Reading a minibinder interface, swap by swap

The target, a PH domain-containing protein from Nostoc sp.: MSFNSFSDETKAYVLEGVALASDEKPCILSFVNLNHWCLITNERLIWTNYQEFNNLHYEAIETVDINKESLLRLGAYFKKQNQEINIKTESGENFIVNIGEAGGSVFALLSVLGWAVAKKKH

The starting binder, an 88-residue minibinder: QLKSLDDGEDFLEDNKDLFEKKLAGSPISFDDLKEIADNFKRYVKEYGDDDEKASISLKKDKDGNQIIEFKFTSGDESKTLDLLIFSN

Modelled complex:
Amino acid sequence: MSFNSFSDETKAYVLEGVALASDEKPCILSFVNLNHWCLITNERLIWTNYQEFNNLHYEAIETVDINKESLLRLGAYFKKQNQEINIKTESGENFIVNIGEAGGSVFALLSVLGWAVAKKKH
Amino acid sequence: QLKSLDDGEDFLEDNKDLFEKKLAGSPISFDDLKEIADNFKRYVKEYGDDDEKASISLKKDKDGNQIIEFKFTSGDESKTLDLLIFSN
Repeated sequence: MSFNSFSDETKAYVLEGVALASDEKPCILSFVNLNHWCLITNERLIWTNYQEFNNLHYEAIETVDINKESLLRLGAYFKKQNQEINIKTESGENFIVNIGEAGGSVFALLSVLGWAVAKKKH
Repeated sequence: QLKSLDDGEDFLEDNKDLFEKKLAGSPISFDDLKEIADNFKRYVKEYGDDDEKASISLKKDKDGNQIIEFKFTSGDESKTLDLLIFSN
């Protein structure tokens, strides 16, 4: 959800973990716990999954989409339970990101990220 | 001010002149809003429920700052994102 809607403690914790550029804005945060969160800025996607800190600038992303394995695995429960998105990089890598929210939140995030990726490329 | 995308398939396009006037000087354009809305409609159509809806509104927050609110349904809840966040 909007980064500015979170507590000062949560915002400070997340920002301590990232080195934002001087003109970079933290925009959207999905915060599950100290080891599981996803931050979207005007330049990149940043996320953690317990032992890893990851970031991808939009220029390095080829596509964002539904994870097809999640769709097959969850079947009828996909709409209510899926929290995963797939990111394919220009170099051919694939990342599965758990955003910690399901349903329309997944679709909304994919919609914004897809636009952000497209806008950075032209 | 602006209605749910389900009130008409091309609601944004039908009101393009109004949006463009209200977005004058904004870092986010009408075409940006339409792309985001079209993306959401596609995901809902392919993977969602028919009851999932969204709208885009031009608002101001409590401090008078411009907001472009993307409101959407998620299960039984209504949630929002501020799309102006990508302005530079």

The site centres on a helical stretch of the target bearing F107, A108, S111, V112, W115 and K119, with I66, L71, F78 and K79 to one side and a strand around C27 to another. The binder faces it with its second helix and its second and third strands. Every structure and binding effect here comes from prediction rather than measurement. Each mutant is built on, and compared with, the best design so far, called the incumbent. Swaps always refer to binder residues.

1. Problem: Would E35Q/N39D/Y47E be a step backward for this binder? Solution: Yes, predicted binding worsens greatly. All three sit in the second helix. Position 35 lets go of target W115, position 39 loses its hydrogen bond to the backbone of target S111, and position 47 no longer reaches target L71. Glutamate probably suits that greasy patch poorly, but the swaps share the blame.

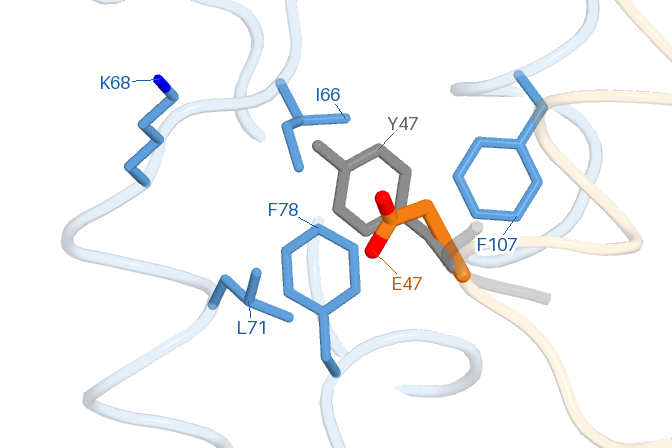
Y47E, old side chain gray and new one orange, with target I66, K68, L71, F78 and F107 in blue. These views use one predicted model apiece and draw its polar contacts as dashes; the discussion ignores those that don't recur across predictions.

2. Problem: True or false: relative to the incumbent, F40E/E52G/I85E would favor binding? Solution: False; it is predicted to disfavor binding strongly, and no reliable pose emerges. Binder F40 lay against target F107 and A108, I85 touched target C27, and loop residue E52 only grazed the surface. Burying a charge at 40 is a plausible culprit, though not an isolated one.

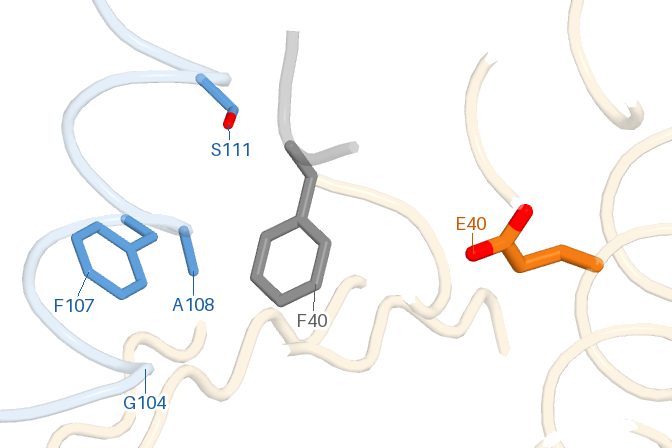
F40E laid onto the earlier design's pose, with target G104, F107, A108 and S111.

3. Problem: What does D32I/L81I/S87R do to affinity for the target? Solution: Lowers it, in the prediction. Isoleucine at helix position 32 still touches target W115, but cannot keep aspartate's hydrogen bond to it or the salt bridge to target K119. Strand position 81 trades target I28 for G104 and S105, while 87 makes no lasting contact either way. The lost polar bonds may matter most.

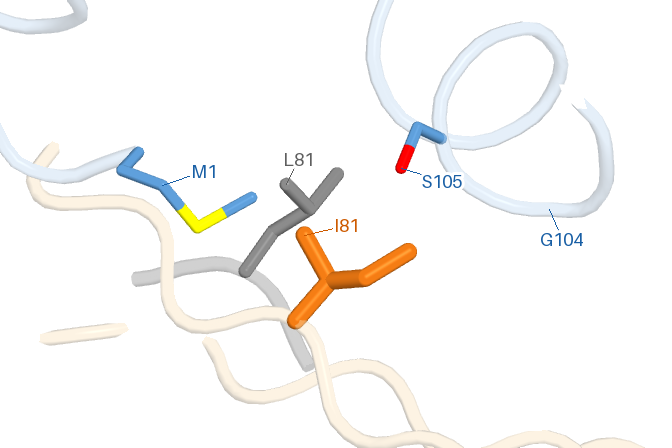
L81I, with the old binder laid onto the new pose, beside target M1, G104 and S105.

4. Problem: Would D6E set the binder back? Solution: No, the prediction is more like standing still. Neither acid holds a contact with the target from this spot in the first helix. Binder I28 slips off target W115 at no evident cost, and the incumbent stays.

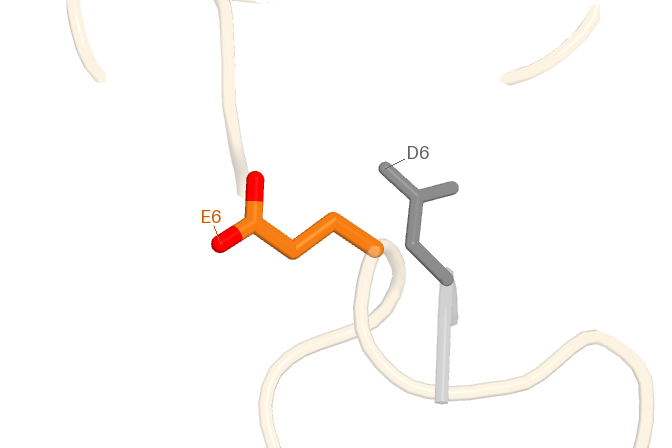
D6E, with no target residue close enough to be drawn.

5. Problem: True or false: Y43S would favor binding? Solution: False; it is predicted to disfavor it. From the second helix, tyrosine spans target I66, F107 and L110, whereas serine reaches only F107. The small side chain probably leaves hydrophobic surface uncovered, and a new salt bridge from binder E52 to target K79 does not make up the loss.

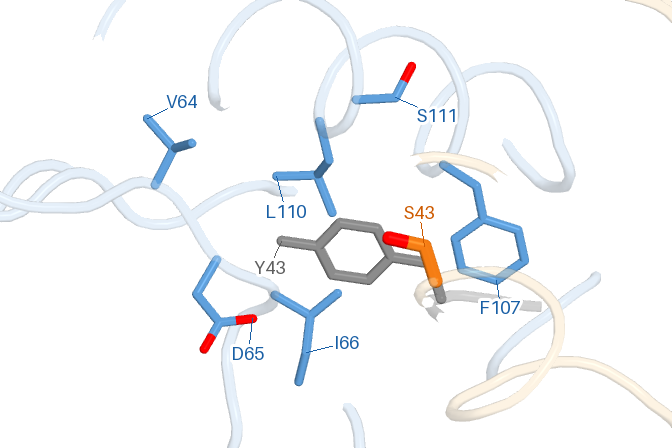
Y43S, with target V64, D65, I66, F107, L110 and S111.

6. Problem: What does V44Y do to affinity? Solution: Raises it, according to the model. Valine in the second helix scarcely reaches target F107, while the larger tyrosine rests against it, probably filling spare room beside that ring. Binder Y43 also gains a hydrogen bond to the backbone of target V64, although binder F72 and S74 give up some contacts. This mutant becomes the incumbent.

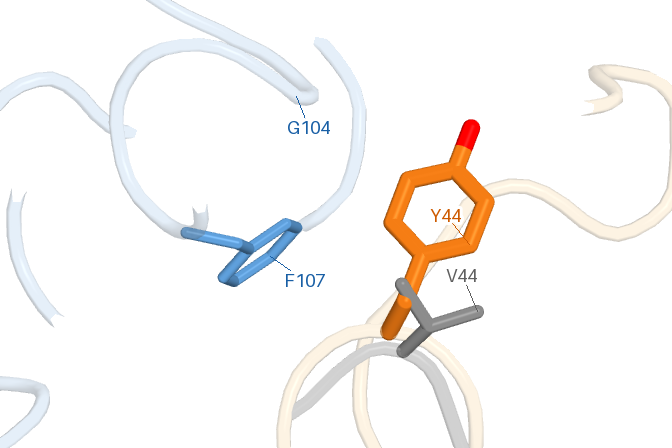
V44Y, with target G104 and F107.

7. Problem: Would I36Y be a step backward? Solution: Yes, predicted binding worsens sharply, and the binder cannot be placed with confidence. Isoleucine in the second helix nestled against target W115. A likely reading is that this spot suits a compact hydrophobic side chain and cannot house a ring with a polar tip.

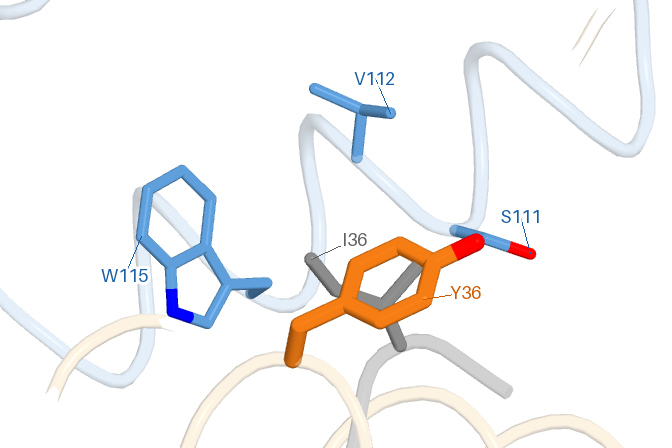
I36Y, with target S111, V112 and W115.

8. Problem: True or false: P27L/E52D/D82K would favor binding? Solution: True, as modelled. In the binder's loops, L27 now touches target C27 and D52 forms a salt bridge with target K79, where neither predecessor held a contact. Strand position 82 exchanges a backbone hydrogen bond with target S2 for packing against target F6. The pose shifts, with binder I36 reaching target V112 and binder N65 bonding to the backbone of target F6. No single swap can claim the gain, and all three join V44Y in the incumbent.

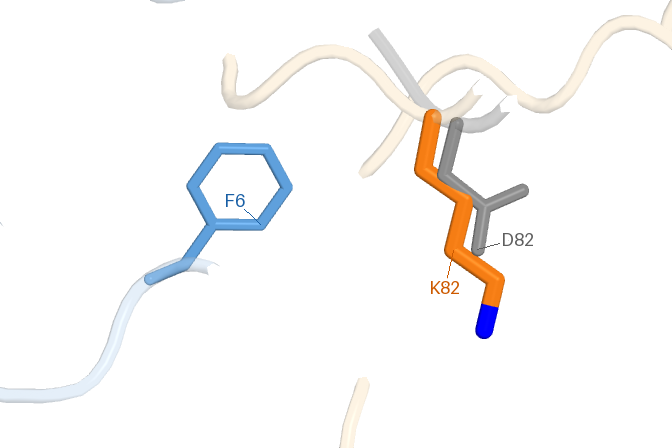
D82K, with the old binder laid onto the new pose, beside target F6.

9. Problem: What does I36H do to affinity? Solution: Lowers the predicted affinity greatly, leaving no dependable pose. In the incumbent, isoleucine fits among target S111, V112 and W115. Histidine, like tyrosine, is flat and partly polar, so both results suggest a snug site suited to an aliphatic side chain.

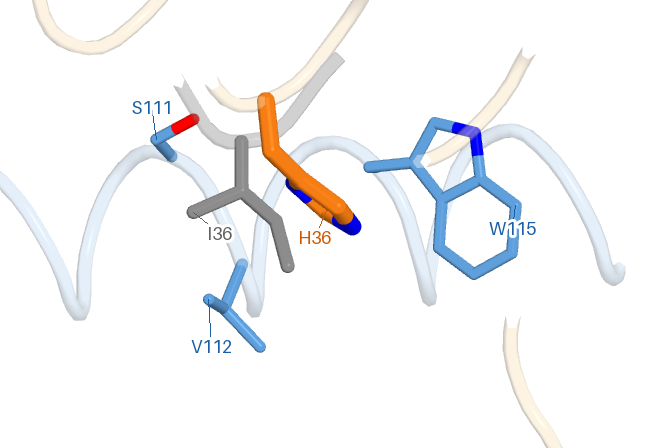
I36H, with target S111, V112 and W115.

10. Problem: Would F40Y/I67V/F86T set the binder back? Solution: Yes, a long way in the prediction. Tyrosine at 40 keeps phenylalanine's contacts, but the shorter valine at strand position 67 loses target F6. Threonine at loop position 86 gives up packing on target P26, C27, I28, L29 and L39, plus a backbone hydrogen bond with C27. That vacated patch looks costly, though the swaps are not separated.

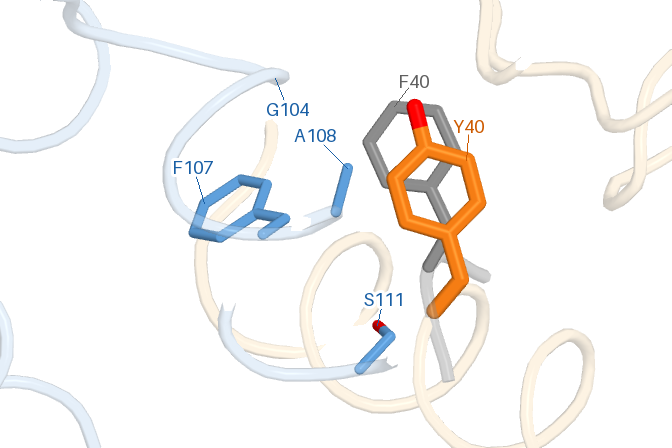
F40Y, with target G104, F107, A108 and S111.

11. Problem: True or false: D32N would favor binding? Solution: False; computed binding weakens. Asparagine is about the size of aspartate but uncharged. It stays against target W115 while losing the hydrogen bond to it and the salt bridge to target K119, which suggests that charge is part of what this position needs.

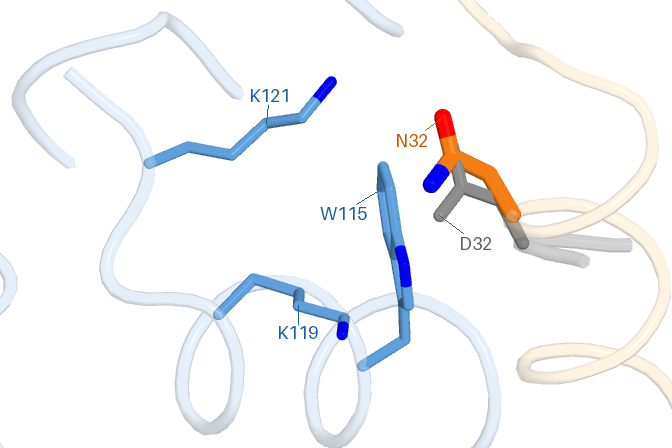
D32N, with target W115, K119 and K121.

12. Problem: What does F70E do to affinity? Solution: Lowers it, by prediction. From the second strand, phenylalanine covers target A108 and V112. Glutamate keeps A108 and hydrogen bonds to target S111, but drops V112, and the pose shifts. One polar bond seems poor payment for putting a charge on nonpolar surface.

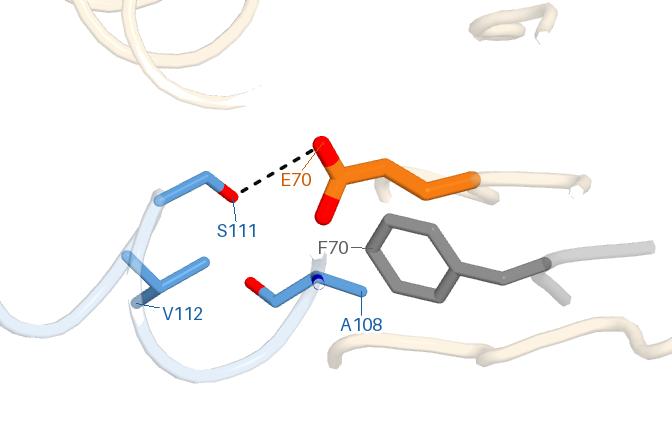
F70E, with target A108, S111 and V112.

13. Problem: Would E35L/N39D/Y47K be a step backward? Solution: Yes, predicted binding worsens severely, and no trustworthy pose is found. The swaps alter the helix residues that met target W115, S111 and the patch of I66, L71, F78 and F107. Lysine may cover that patch no better than glutamate, but the other swaps cloud the comparison.

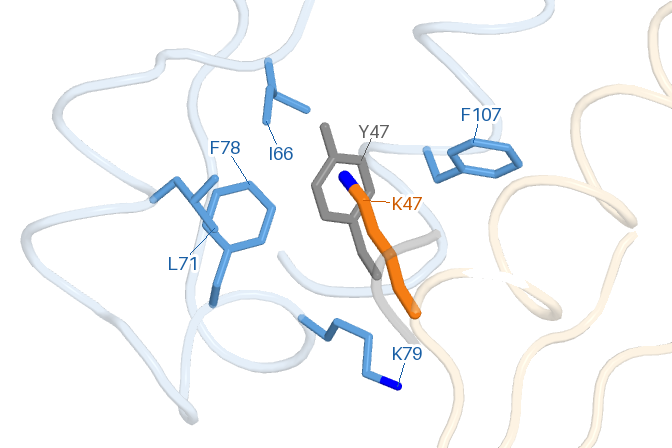
Y47K, with target I66, L71, F78, K79 and F107.

14. Problem: True or false: E35Q/Y47D/I85L would favor binding? Solution: False; the model strongly disfavors it and settles on no firm pose. Binder I85 only brushed target C27, so suspicion falls on the helix. A charge again replaces the ring at 47, yet each such mutant also changes binder E35, a neighbour of target W115.

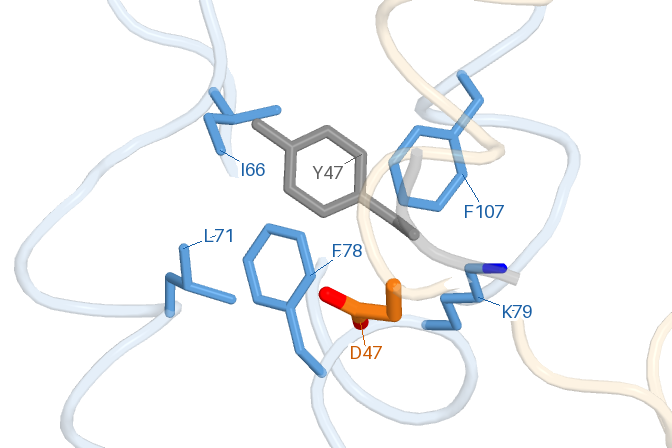
Y47D, with target I66, L71, F78, K79 and F107.

15. Problem: What does N39L do to affinity? Solution: Lowers it steeply, in the model. Leucine packs against target S111 and even adds W115, but its side chain cannot make asparagine's hydrogen bond to the S111 backbone. Aspartate, which likewise lacks a donor, lost that bond in mutant 1. A hydrogen-bond donor appears to be worth more here than extra packing.

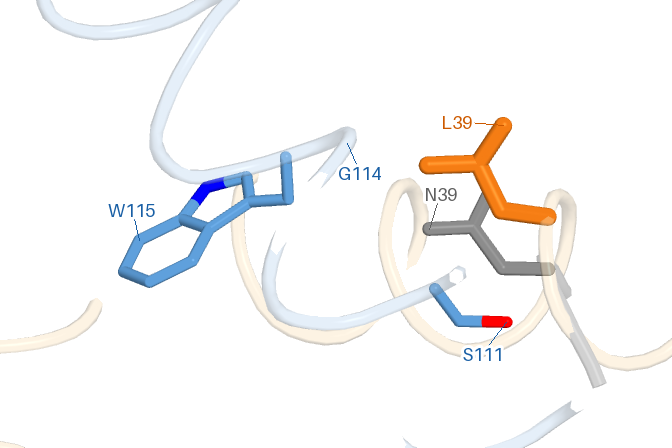
N39L, with target S111, G114 and W115.

16. Problem: Would D32E/N65E/I85M set the binder back? Solution: Yes, predicted binding worsens greatly. Glutamate at 32 keeps the bonds to target W115 and K119. Strand position 65 exchanges hydrogen bonds to target K11 and the F6 backbone for a salt bridge to target K25, which binder M85 also grazes. The pose shifts and the helix loses some packing, so the damage may be spread across the interface.

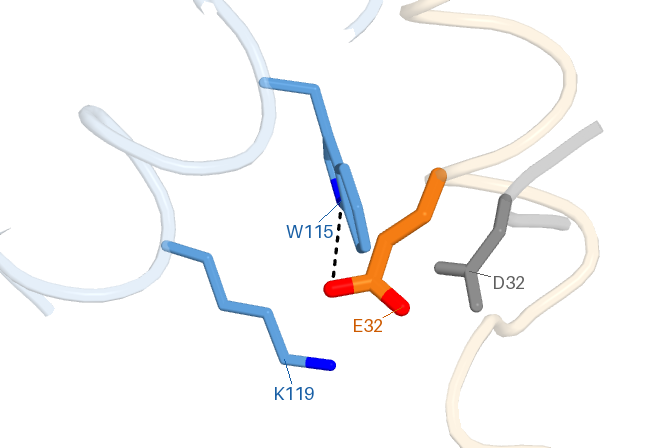
D32E, with target W115 and K119.

17. Problem: True or false: S26N/K34E/Y43F would favor binding? Solution: False; it is predicted to disfavor binding heavily. Positions 26 and 34 hold no target contact before or after. Phenylalanine at 43 still meets target F107 and L110 but lacks the hydroxyl that bonded to target D65. That bond may matter, though the contacts hardly explain so large a drop.

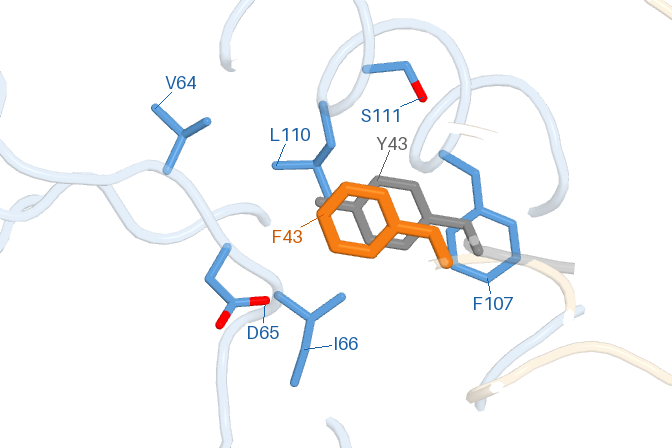
Y43F, with target V64, D65, I66, F107, L110 and S111.

18. Problem: What does D32E/F40W/F86H do to affinity? Solution: Lowers the computed affinity. Glutamate keeps the salt bridge to target K119 but loses the hydrogen bond to target W115, and tryptophan preserves the contacts at 40. Histidine at 86, like threonine, abandons the patch around target C27, consistent with a need for a large nonpolar group, though no swap is singled out.

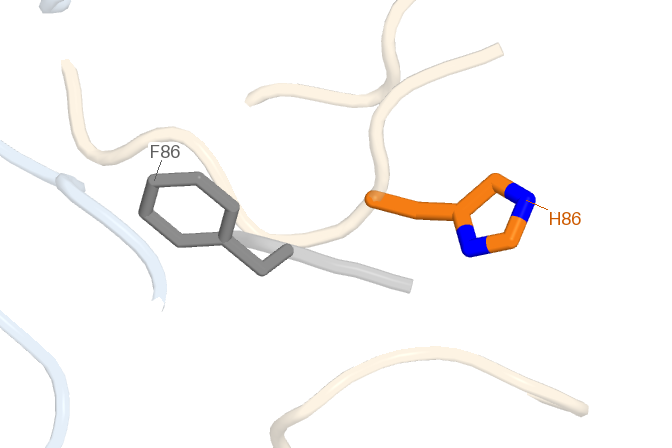
F86H, with the old binder laid onto the new pose and no target residue close enough to be drawn.

19. Problem: Would D32E alone be a step backward? Solution: Yes, predicted binding worsens. The longer acid touches target W115 but bonds to neither it nor K119, and binder Y44 leaves target F107. Since glutamate kept one or both bonds in other mutants, it seems able to reach these partners, but less reliably than aspartate.

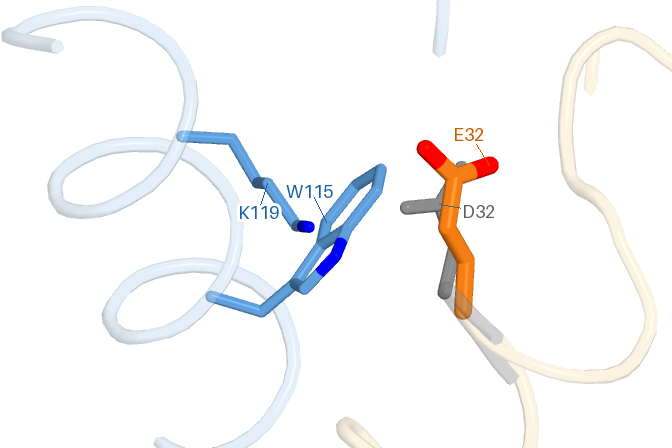
D32E, with target W115 and K119.

The best design overall is mutant 8, carrying P27L/V44Y/E52D/D82K. It is predicted to bind better than the start, and its interface is modelled with confidence.

Its sequence: QLKSLDDGEDFLEDNKDLFEKKLAGSLISFDDLKEIADNFKRYYKEYGDDDDKASISLKKDKDGNQIIEFKFTSGDESKTLKLLIFSN

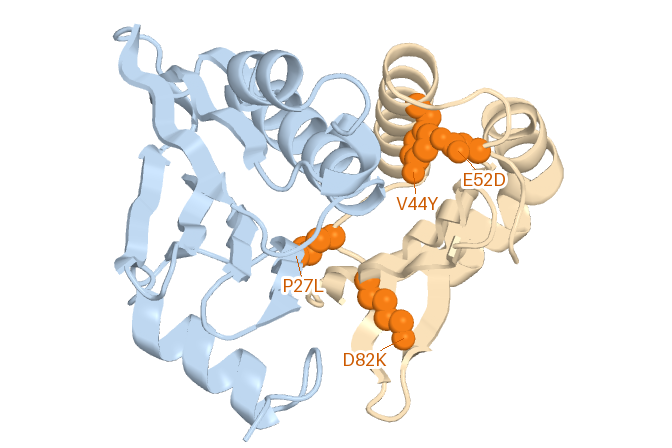
The whole final complex, target pale blue and binder pale orange, with side chains that differ from the start as orange spheres.

What does this target want from a binder? The predictions favor aromatic cover around target F107, supplied by binder F40, Y43, Y44 and Y47, with binder F70 over target A108 and V112. Single swaps support this at 43, 44 and 70, while the evidence at 40 and 47 comes from combined changes.

Near target S111 and W115, they favor exact fit: a compact isoleucine at binder position 36, a hydrogen-bonding asparagine at 39, and a short acid, aspartate, at 32 to engage target W115 and K119.

At the edges, on less direct evidence, they favor binder F86 and L27 by target C27, binder N65, I67 and K82 by target F6, and binder D49 and D52 facing target K79.

They argue against charges on the hydrophobic patches, polar rings at 36, a small residue at 43, and removing the hydrogen bond at 39. Even conservative swaps at 32 carry a predicted cost.